# Design review: a nanobody against a Micromonospora flavin reductase

## The starting design

The starting design was a 123-residue nanobody (VHH) that could not be placed on its target with any confidence. That target was a flavin reductase from Micromonospora, possibly a single domain of it. All structures and outcomes described here were computed, and none was measured.

Target sequence: MSVPHTPLRPLWLCRSCAAPWPCAPARLRLLQEYADDRVTLLVHLGGMLHDAAGELHRLHPDDGPTPTQLFTRFLGWAMRSTHPDRVPYPKI

Starting design: QVQLQESGGGLVQAGGSLRLSCTTSGRALKYLGNSWFRQAPGEEREFVGAIYWIDGRTDYADSVKGRFTISRDNAKNTFYLQMNSLKTEDTAVYYCAAFVPIVGGSYEILAYWGQGTQVTVSS

The two are predicted to dock like this:
């Protein structure tokens, strides 16, 4: 089944492109899916951030991502996208 | 630097079995896990399965659960994909990957990929 860019846990890499999830295609899809409900999107991503923090910490107890890195990765792009022409630069 | 080489691909009849091997070489690094992905012509690359080094847990795509098994031989720096009950839809180029953390100032996980090996399942 061609599943759109979903996370491979516990590594939190994209199942399609192996980039850190959420990858650029996943971010665009989420913005479109939640176009009229940004609060629900942020709550959803916050829950995923919580899960990723625990799972990545288990993989990297001493060298895992900082809270700032996780916030930027999971939430920062979704908060800045209040203007349609300002989607954070997709890496791939 | 880590290098991966797949082997064991080929032509096999539906219902048959095939074992792919992935040998790693290069500097010893802390690996987070190893995985197999596959890509058929015109399709996106899809996850097949993984083994996670911290706890030895395995994970598989729903399409291959019960038919494919990942195992590892640390003495040979090799991990395997045993494919049983093969179907024509399993036809693809199979890639092995290793996931390695970057130690130092910023957090990143790098995926190192092999060159791929063709598996063709005939009806």
């Amino acid at each position: 089944m061609s599943v759109p860019h979903t996370p491979l846990r516990p590594l939190w890499l994209c199942r399609s492109c192996a980039a850190p999830w959420p990858c650029a295609p996943a971010r665009l899809r989420l913005l479109q899916e939640y176009a009229d409900d940004r609060v629900t999107l942020l709550v959803h991503l916050g829950g995923m951030l919580h899960d990723a923090a625990g799972e990545l910490h288990r993989l990297h107890p001493d060298d895992g991502p900082t809270p700032t890195q996780l916030f930027t990765r999971f939430l920062g792009w979704a908060m800045r996208s209040t203007h349609p022409d300002r989607v954070p630069y997709p890496k791939i | 630097q880590v290098q991966l080489q797949e082997s064991g691909g080929g032509l096999v009849q539906a219902g048959g079995s095939l074992r792919l091997s992935c040998t790693t070489s290069g500097r010893a690094l802390k690996y987070l896990g190893n995985s197999w992905f596959r890509q058929a012509p015109g399709e996106e690359r899809e996850f097949v399965g993984a083994i996670y080094w911290i706890d030895g847990r395995t994970d598989y795509a729903d399409s291959v659960k019960g038919r494919f098994t990942i195992s590892r031989d640390n003495a040979k720096n090799t991990f395997y994909l045993q494919m049983n009950s093969l179907k024509t839809e399993d036809t693809a180029v199979y890639y092995c990957a290793a996931f390695v953390p970057i130690v130092g100032g910023s957090y990143e996980i790098l995926a190192y990929w092999g060159q791929g090996t063709q598996v063709t399942v005939s009806s």

Numbering runs sequentially along each chain and follows no antibody scheme. In each round, a script made substitutions in the best design so far, called the parent.

## CDR3 and the target around His60

Round 1 changed Pro101 to Leu and Tyr107 to Phe, both in the binder's CDR3 loop. The predicted grip on the target tightened greatly. The nanobody now had a defined pose, with Leu101 against target His60 and Phe107 against target Leu56, Gly64 and Pro65. Removing proline may have freed the backbone, and removing the hydroxyl may have helped the ring settle on a nonpolar patch, but this round could not separate the effects. Both substitutions were carried forward.

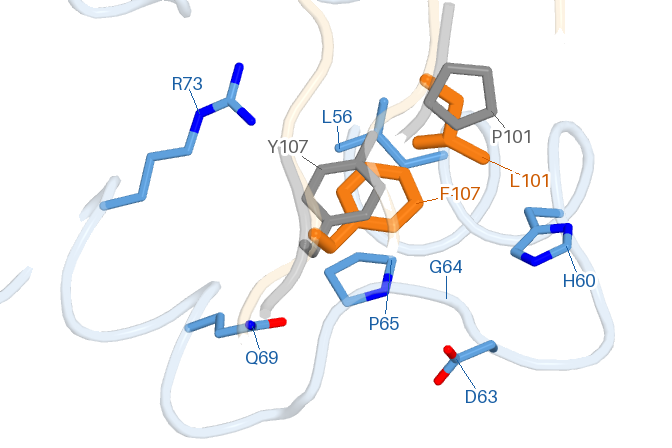
Binder Pro101 to Leu and Tyr107 to Phe, with old side chains in gray, new ones in orange, and target residues including Leu56, His60, Gly64 and Pro65 in blue. Throughout, dashed lines are the polar contacts of just the one model drawn; a bond that most other predictions lack is treated as absent in the text.

## CDR2, CDR3 and the target's N-terminal loop

Round 2 combined Arg57 to Met in CDR2 with Gly105 to Thr in CDR3. Relative to the parent, predicted affinity was sharply lowered. Arg57 had hydrogen-bonded to the backbone of target Arg9, while Gly105 had no lasting contact, and the variant had no reliable pose. Methionine lacks arginine's charge and hydrogen-bond donors, and threonine restricts a backbone more than glycine does, so either could have been responsible.

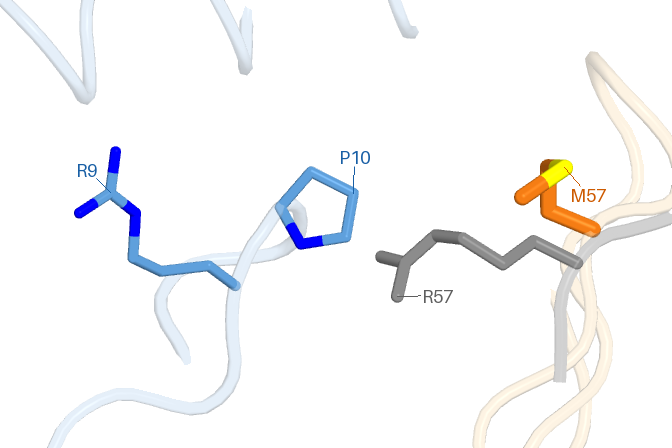
Binder Arg57 to Met beside target Arg9 and Pro10.

Round 3 changed binder Arg57 to Pro alone. Computationally, this variant bound far less favorably than the parent. A pose that had included the bond to target Arg9 gave way to an uncertain placement. Position 57 was therefore sensitive on its own, although proline both removes the charge and constrains the backbone, leaving the cause open.

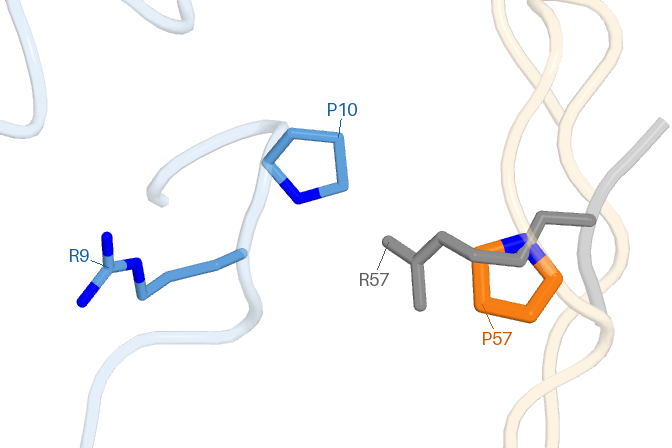
Binder Arg57 to Pro beside target Arg9 and Pro10.

Round 4 changed Phe99 to Met in CDR3, which appeared in the predictions to compromise binding. Phe99 had rested against target Leu8, Leu11 and Leu13, whereas methionine reached only Leu11 and Leu13. Elsewhere, binder Phe37 gained contact with target Arg15, and binder Lys30 lost its hydrogen bond to target His60. A broad ring probably covered this leucine cluster better than a narrow, flexible chain.

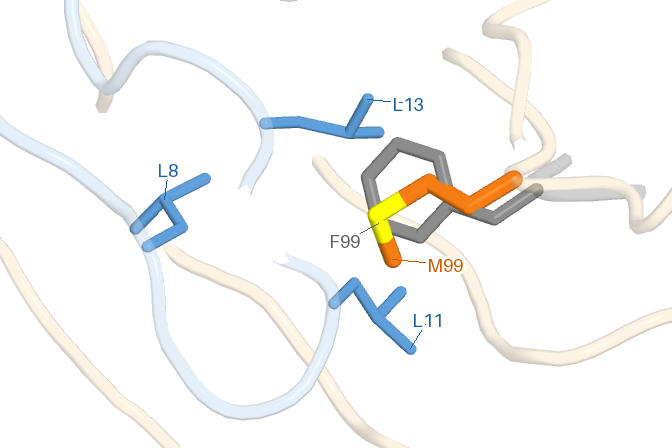
Binder Phe99 to Met with target Leu8, Leu11 and Leu13.

Round 5 changed binder Arg57 to Tyr, and the predicted consequence for complex formation was a large loss. No dependable pose remained to show a counterpart of arginine's bond to target Arg9. Tyrosine is large and can donate a hydrogen bond, which suggested that those properties were insufficient here. Arginine's flexibility or positive charge may have mattered.

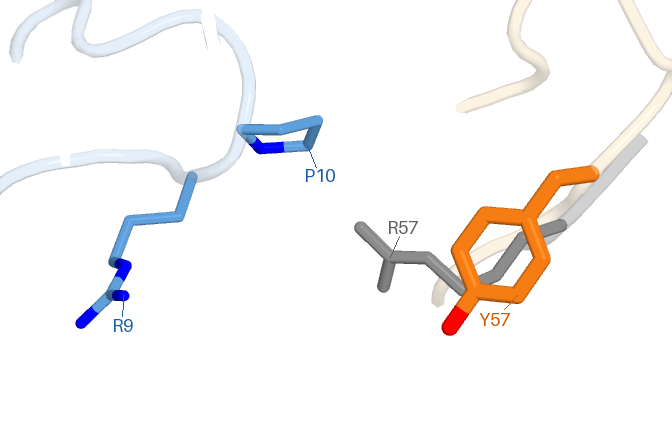
Binder Arg57 to Tyr beside target Arg9 and Pro10.

Round 6 paired Phe99 to Asn with Val103 to His in CDR3. The modelled grip loosened greatly. In the parent, Phe99 covered the target's leucine cluster and Val103 only grazed target His60 and Asp63, but the variant could not be reliably positioned. Small, polar asparagine seemed a poor partner for leucines, though the histidine may have contributed.

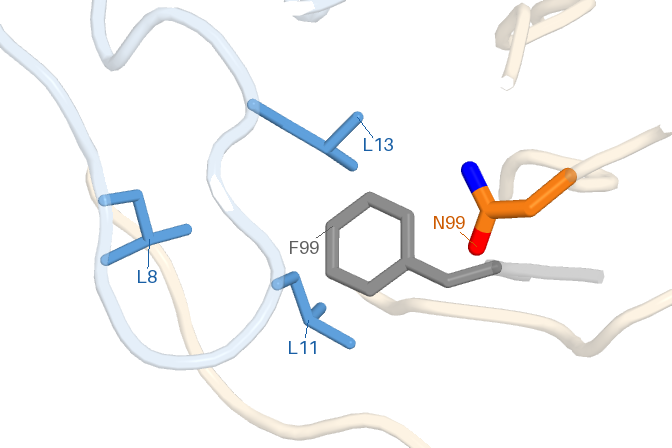
Binder Phe99 to Asn with target Leu8, Leu11 and Leu13.

## The surface around target Arg15 and Ala18

Round 7 changed Asp59 to Val in CDR2. Expected affinity fell far below the parent's. Asp59 had only brushed target Leu8 and Arg15, yet with valine there was no settled pose. Such light contact did not explain the size of the loss, although attraction between the carboxylate and target Arg15 could have acted without close packing.

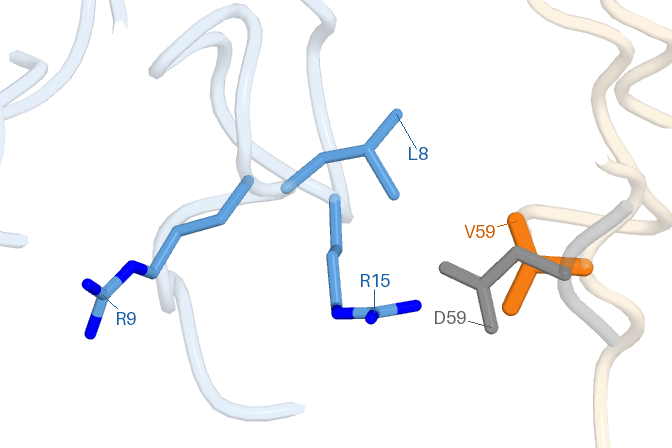
Binder Asp59 to Val with target Leu8, Arg9 and Arg15.

Round 8 changed Ala111 to Met in CDR3. As computed, the variant bound much less favorably than the parent. Alanine had made glancing contact with target Ala18, and methionine left the placement unresolved. There may have been too little room for a longer side chain, but the contacts did not establish this.

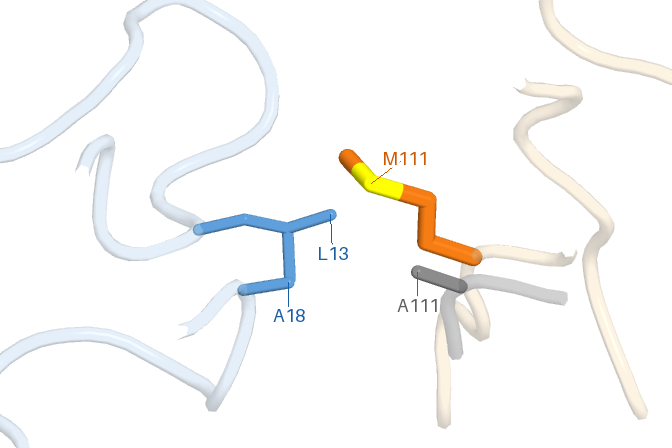
Binder Ala111 to Met with target Leu13 and Ala18.

## The binder loops between target Leu11 and Pro65

Round 9 combined Leu32 to Ala in CDR1 with Phe107 to Tyr in CDR3. In the predictions, the pair appeared to weaken binding. Leu32 had lain against target Leu11 and Leu59, while alanine scarcely reached Leu11. Tyr107 kept target Gly64 and Pro65 but exchanged Leu56 for Asp63.

Binder Lys30 also traded its hydrogen bonds to target His60 and the Leu59 backbone for a salt bridge with target Asp63. The backbone of binder Gly105 bonded to target Gln69, and binder Leu110 met target Pro20. These new contacts evidently did not offset the cost, which this round could not assign to either substitution.

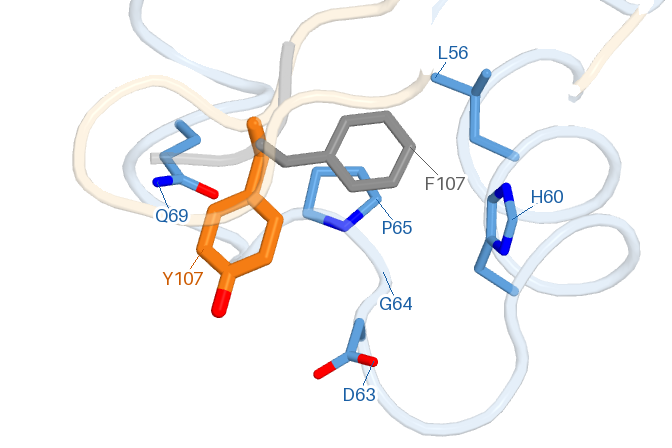
Binder Phe107 to Tyr with target residues including Leu56, Asp63, Gly64 and Pro65.

Round 10 changed binder Leu101 to Phe, and the computed result was a large loss in complex formation. Leucine had leaned on target His60, whereas phenylalanine yielded no trustworthy pose. Both are hydrophobic, so the size or shape of the rigid ring was the likelier problem.

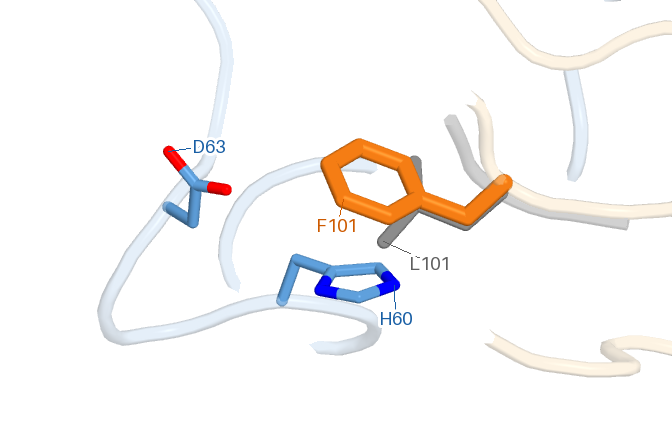
Binder Leu101 to Phe beside target His60 and Asp63.

Round 11 changed binder Phe99 to Glu. The predicted hold on the target loosened drastically. The pose in which Phe99 covered target Leu8, Leu11 and Leu13 had no clear replacement. Burying a carboxylate among leucines is costly, and the milder loss with methionine supported the inference that this site needed nonpolar surface.

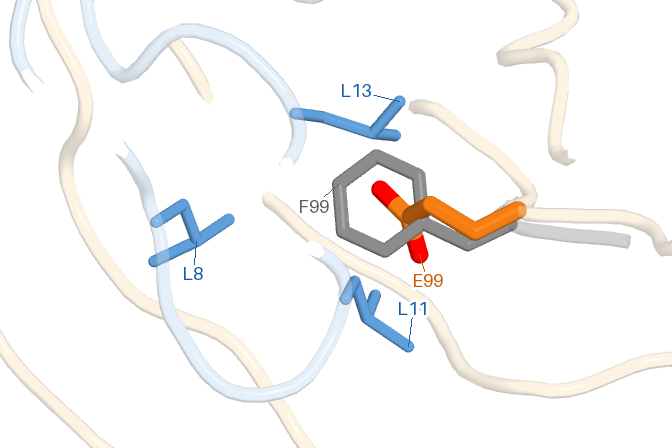
Binder Phe99 to Glu with target Leu8, Leu11 and Leu13.

Round 12 changed Tyr52 to Phe in CDR2. Relative to the parent, still the round 1 design, predicted affinity was raised. The ring gave up a hydrogen bond to the backbone of target Arg9, stayed against Pro10 and Leu11, and added Leu8. A buried hydroxyl must repay the cost of leaving water, and here wider nonpolar packing may have been worth more than its bond. Phe52 was carried forward.

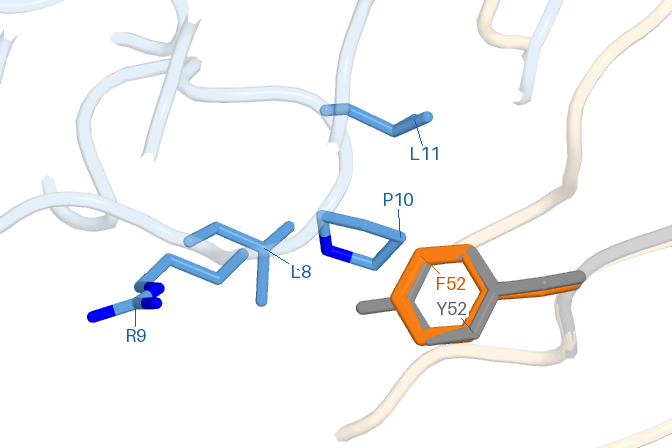
Binder Tyr52 to Phe with target Leu8, Arg9, Pro10 and Leu11.

Round 13 combined Leu32 to Ala in CDR1 with Ile109 to Val in CDR3. Computationally, the variant bound more favorably than the parent. Both smaller side chains kept the partners they had in this parent: target Leu11 for position 32, and target Leu11 and Leu13 for position 109. Binder Leu101 now also reached target Leu59, and binder Val103 settled against target His60. Trimming may have let the loops seat more closely, though neither substitution was tested alone. Both were kept.

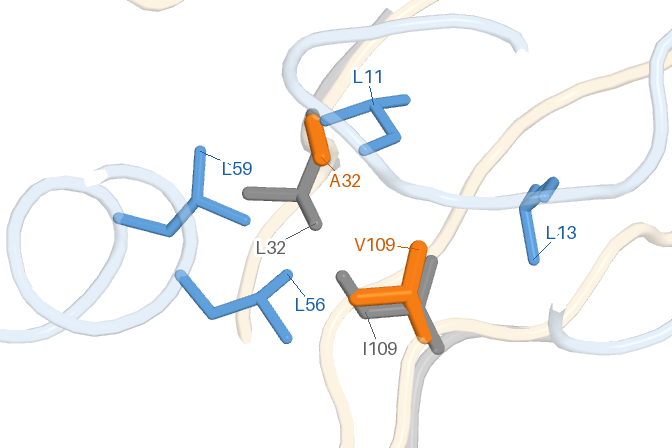
Binder Leu32 to Ala and Ile109 to Val with target Leu11, Leu13, Leu56 and Leu59.

## CDR3 and the target from Leu56 to Arg73

Round 14 changed binder Phe107 to Tyr alone, which appeared to compromise modelled binding severely. Phenylalanine had covered target Leu56, Gly64 and Pro65, but tyrosine kept only Pro65. The backbone hydrogen bond from binder Tyr60 to target Arg15 also disappeared. The added hydroxyl was the only chemical difference, and it probably could not be accommodated without displacing the ring.

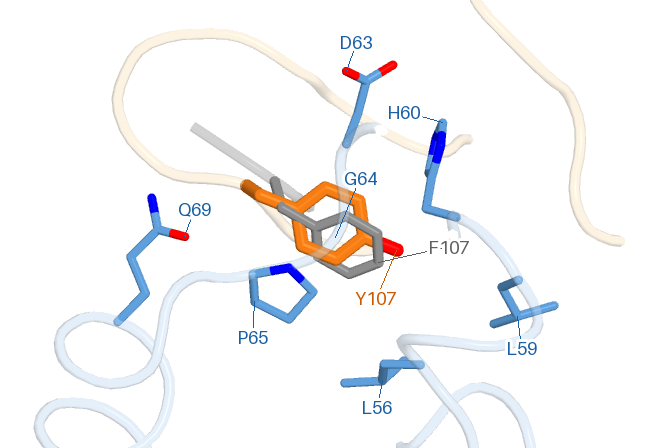
Binder Phe107 to Tyr with target residues including Leu56, Gly64, Pro65 and Gln69.

Round 15 paired Gly104 to Arg with Phe107 to Asn in CDR3, and the predicted effect on complex formation was a loss. The Gly104 backbone had hydrogen-bonded to target Asp63, which arginine only skimmed. Asn107 left the target's Leu56, Gly64 and Pro65 patch to lie against Gln69 and bond to its backbone, while its own backbone bonded to target Arg73. Binder Val103 lost target His60. Losing glycine's flexibility, losing the nonpolar packing, or both may have outweighed the new bonds.

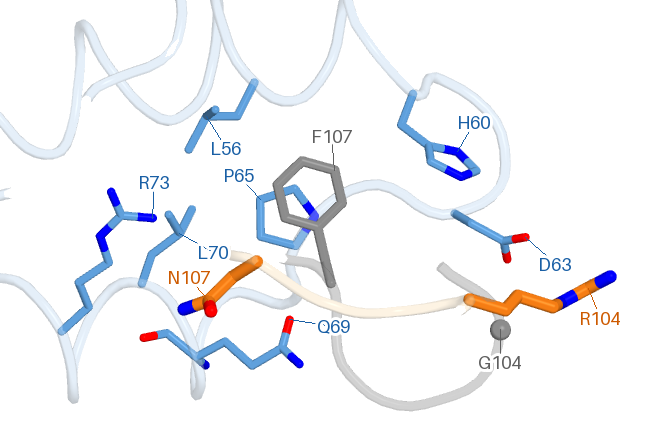
Binder Gly104 to Arg and Phe107 to Asn with target residues including Asp63, Pro65, Gln69 and Arg73.

Round 16 combined Ala28 to Thr in CDR1 with Phe107 to Thr in CDR3. The predicted grip tightened. Position 28 had no persistent target contact before or after. Thr107 released target Leu56 but kept Gly64 and Pro65 and hydrogen-bonded to Gln69. Binder Lys30 exchanged its bond to the target Leu59 backbone for packing against target His60 and Asp63 and a salt bridge with the latter. Binder Leu101 and Val103 lost target Leu59 and His60, respectively.

Threonine's methyl and hydroxyl, on a short side chain, may have suited this boundary between nonpolar and polar surface, although an indirect contribution from Thr28 could not be excluded. Both substitutions were carried forward.

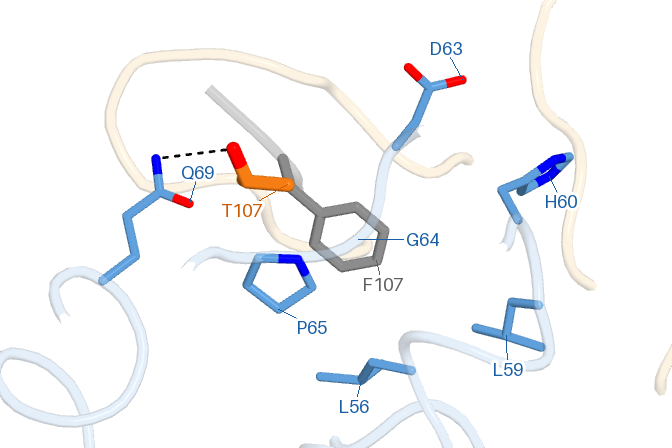
Binder Phe107 to Thr with target residues including Leu56, Gly64, Pro65 and Gln69.

## The basic side chains of CDR1 and CDR2

Round 17 changed binder Lys30 to Arg and Arg57 to Lys. Predicted affinity was neither clearly raised nor lowered, and the parent was retained. Arg30 preserved the packing against target His60 and Asp63 and the salt bridge, and its backbone added a hydrogen bond to His60. Lys57 lost the bond to target Arg9 and found no stable partner. Positive charge at position 57 may therefore have mattered more than that bond, although a gain at position 30 could have masked a loss.

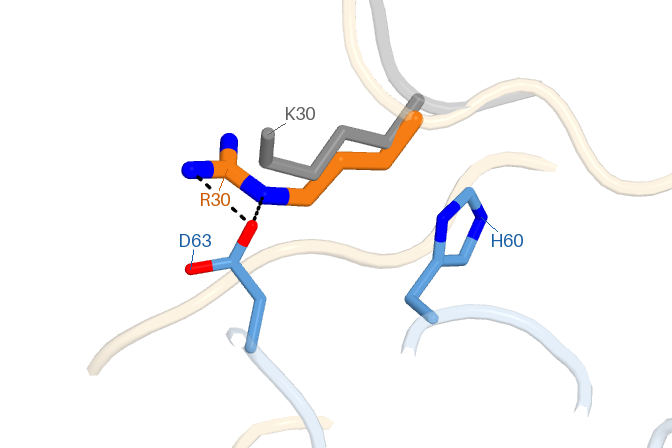
Binder Lys30 to Arg beside target His60 and Asp63.

## The whole interface

The best design came from round 16. It had a confidently modelled interface and was predicted to bind far better than the start. Its net substitutions were Ala28 to Thr, Leu32 to Ala, Tyr52 to Phe, Pro101 to Leu, Tyr107 to Thr and Ile109 to Val.

Final design: QVQLQESGGGLVQAGGSLRLSCTTSGRTLKYAGNSWFRQAPGEEREFVGAIFWIDGRTDYADSVKGRFTISRDNAKNTFYLQMNSLKTEDTAVYYCAAFVLIVGGSTEVLAYWGQGTQVTVSS

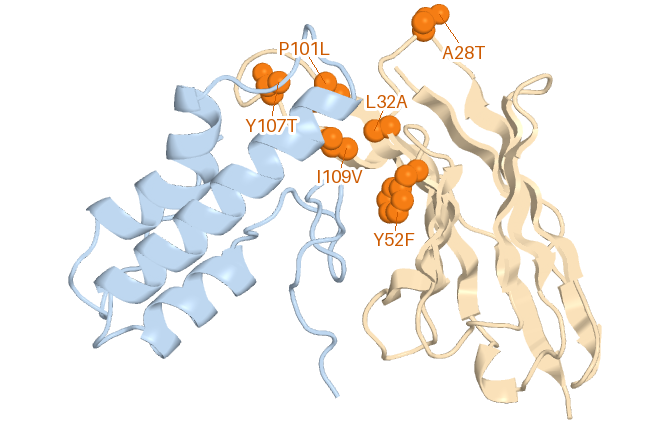
The whole final complex, with the target in pale blue, the binder in pale orange, and side chains that differ from the start as orange spheres.

The predictions favored nonpolar cover for target Leu8, Pro10, Leu11 and Leu13, supplied by the rings of binder Phe52 and Phe99 and by the smaller Ala32 and Val109, which were accepted as a pair. Target Arg15 was held by a salt bridge from binder Asp59, packing from Phe47 and a backbone bond from Tyr60. The results argued for keeping binder position 59 acidic and position 57 basic.

Around target His60 and Asp63, the predictions favored a basic side chain at binder position 30 and leucine at 101, with Val103 alongside. At 107, the preferred design used threonine to touch target Gly64 and Pro65 while bonding to Gln69, which the binder's Gly105 backbone also engaged. Other contacts were never probed by substitution: binder Ile54 with target Arg58 and Leu59, binder Glu108 and Leu110 with target Pro20, and binder Trp113 with target Ala18.

In the binder, the predictions disfavored tyrosine at 107, proline or tyrosine at 57, valine at 59, added bulk at 101 or 111, and every tested replacement of Phe99, particularly in variants that put a polar or charged side chain there.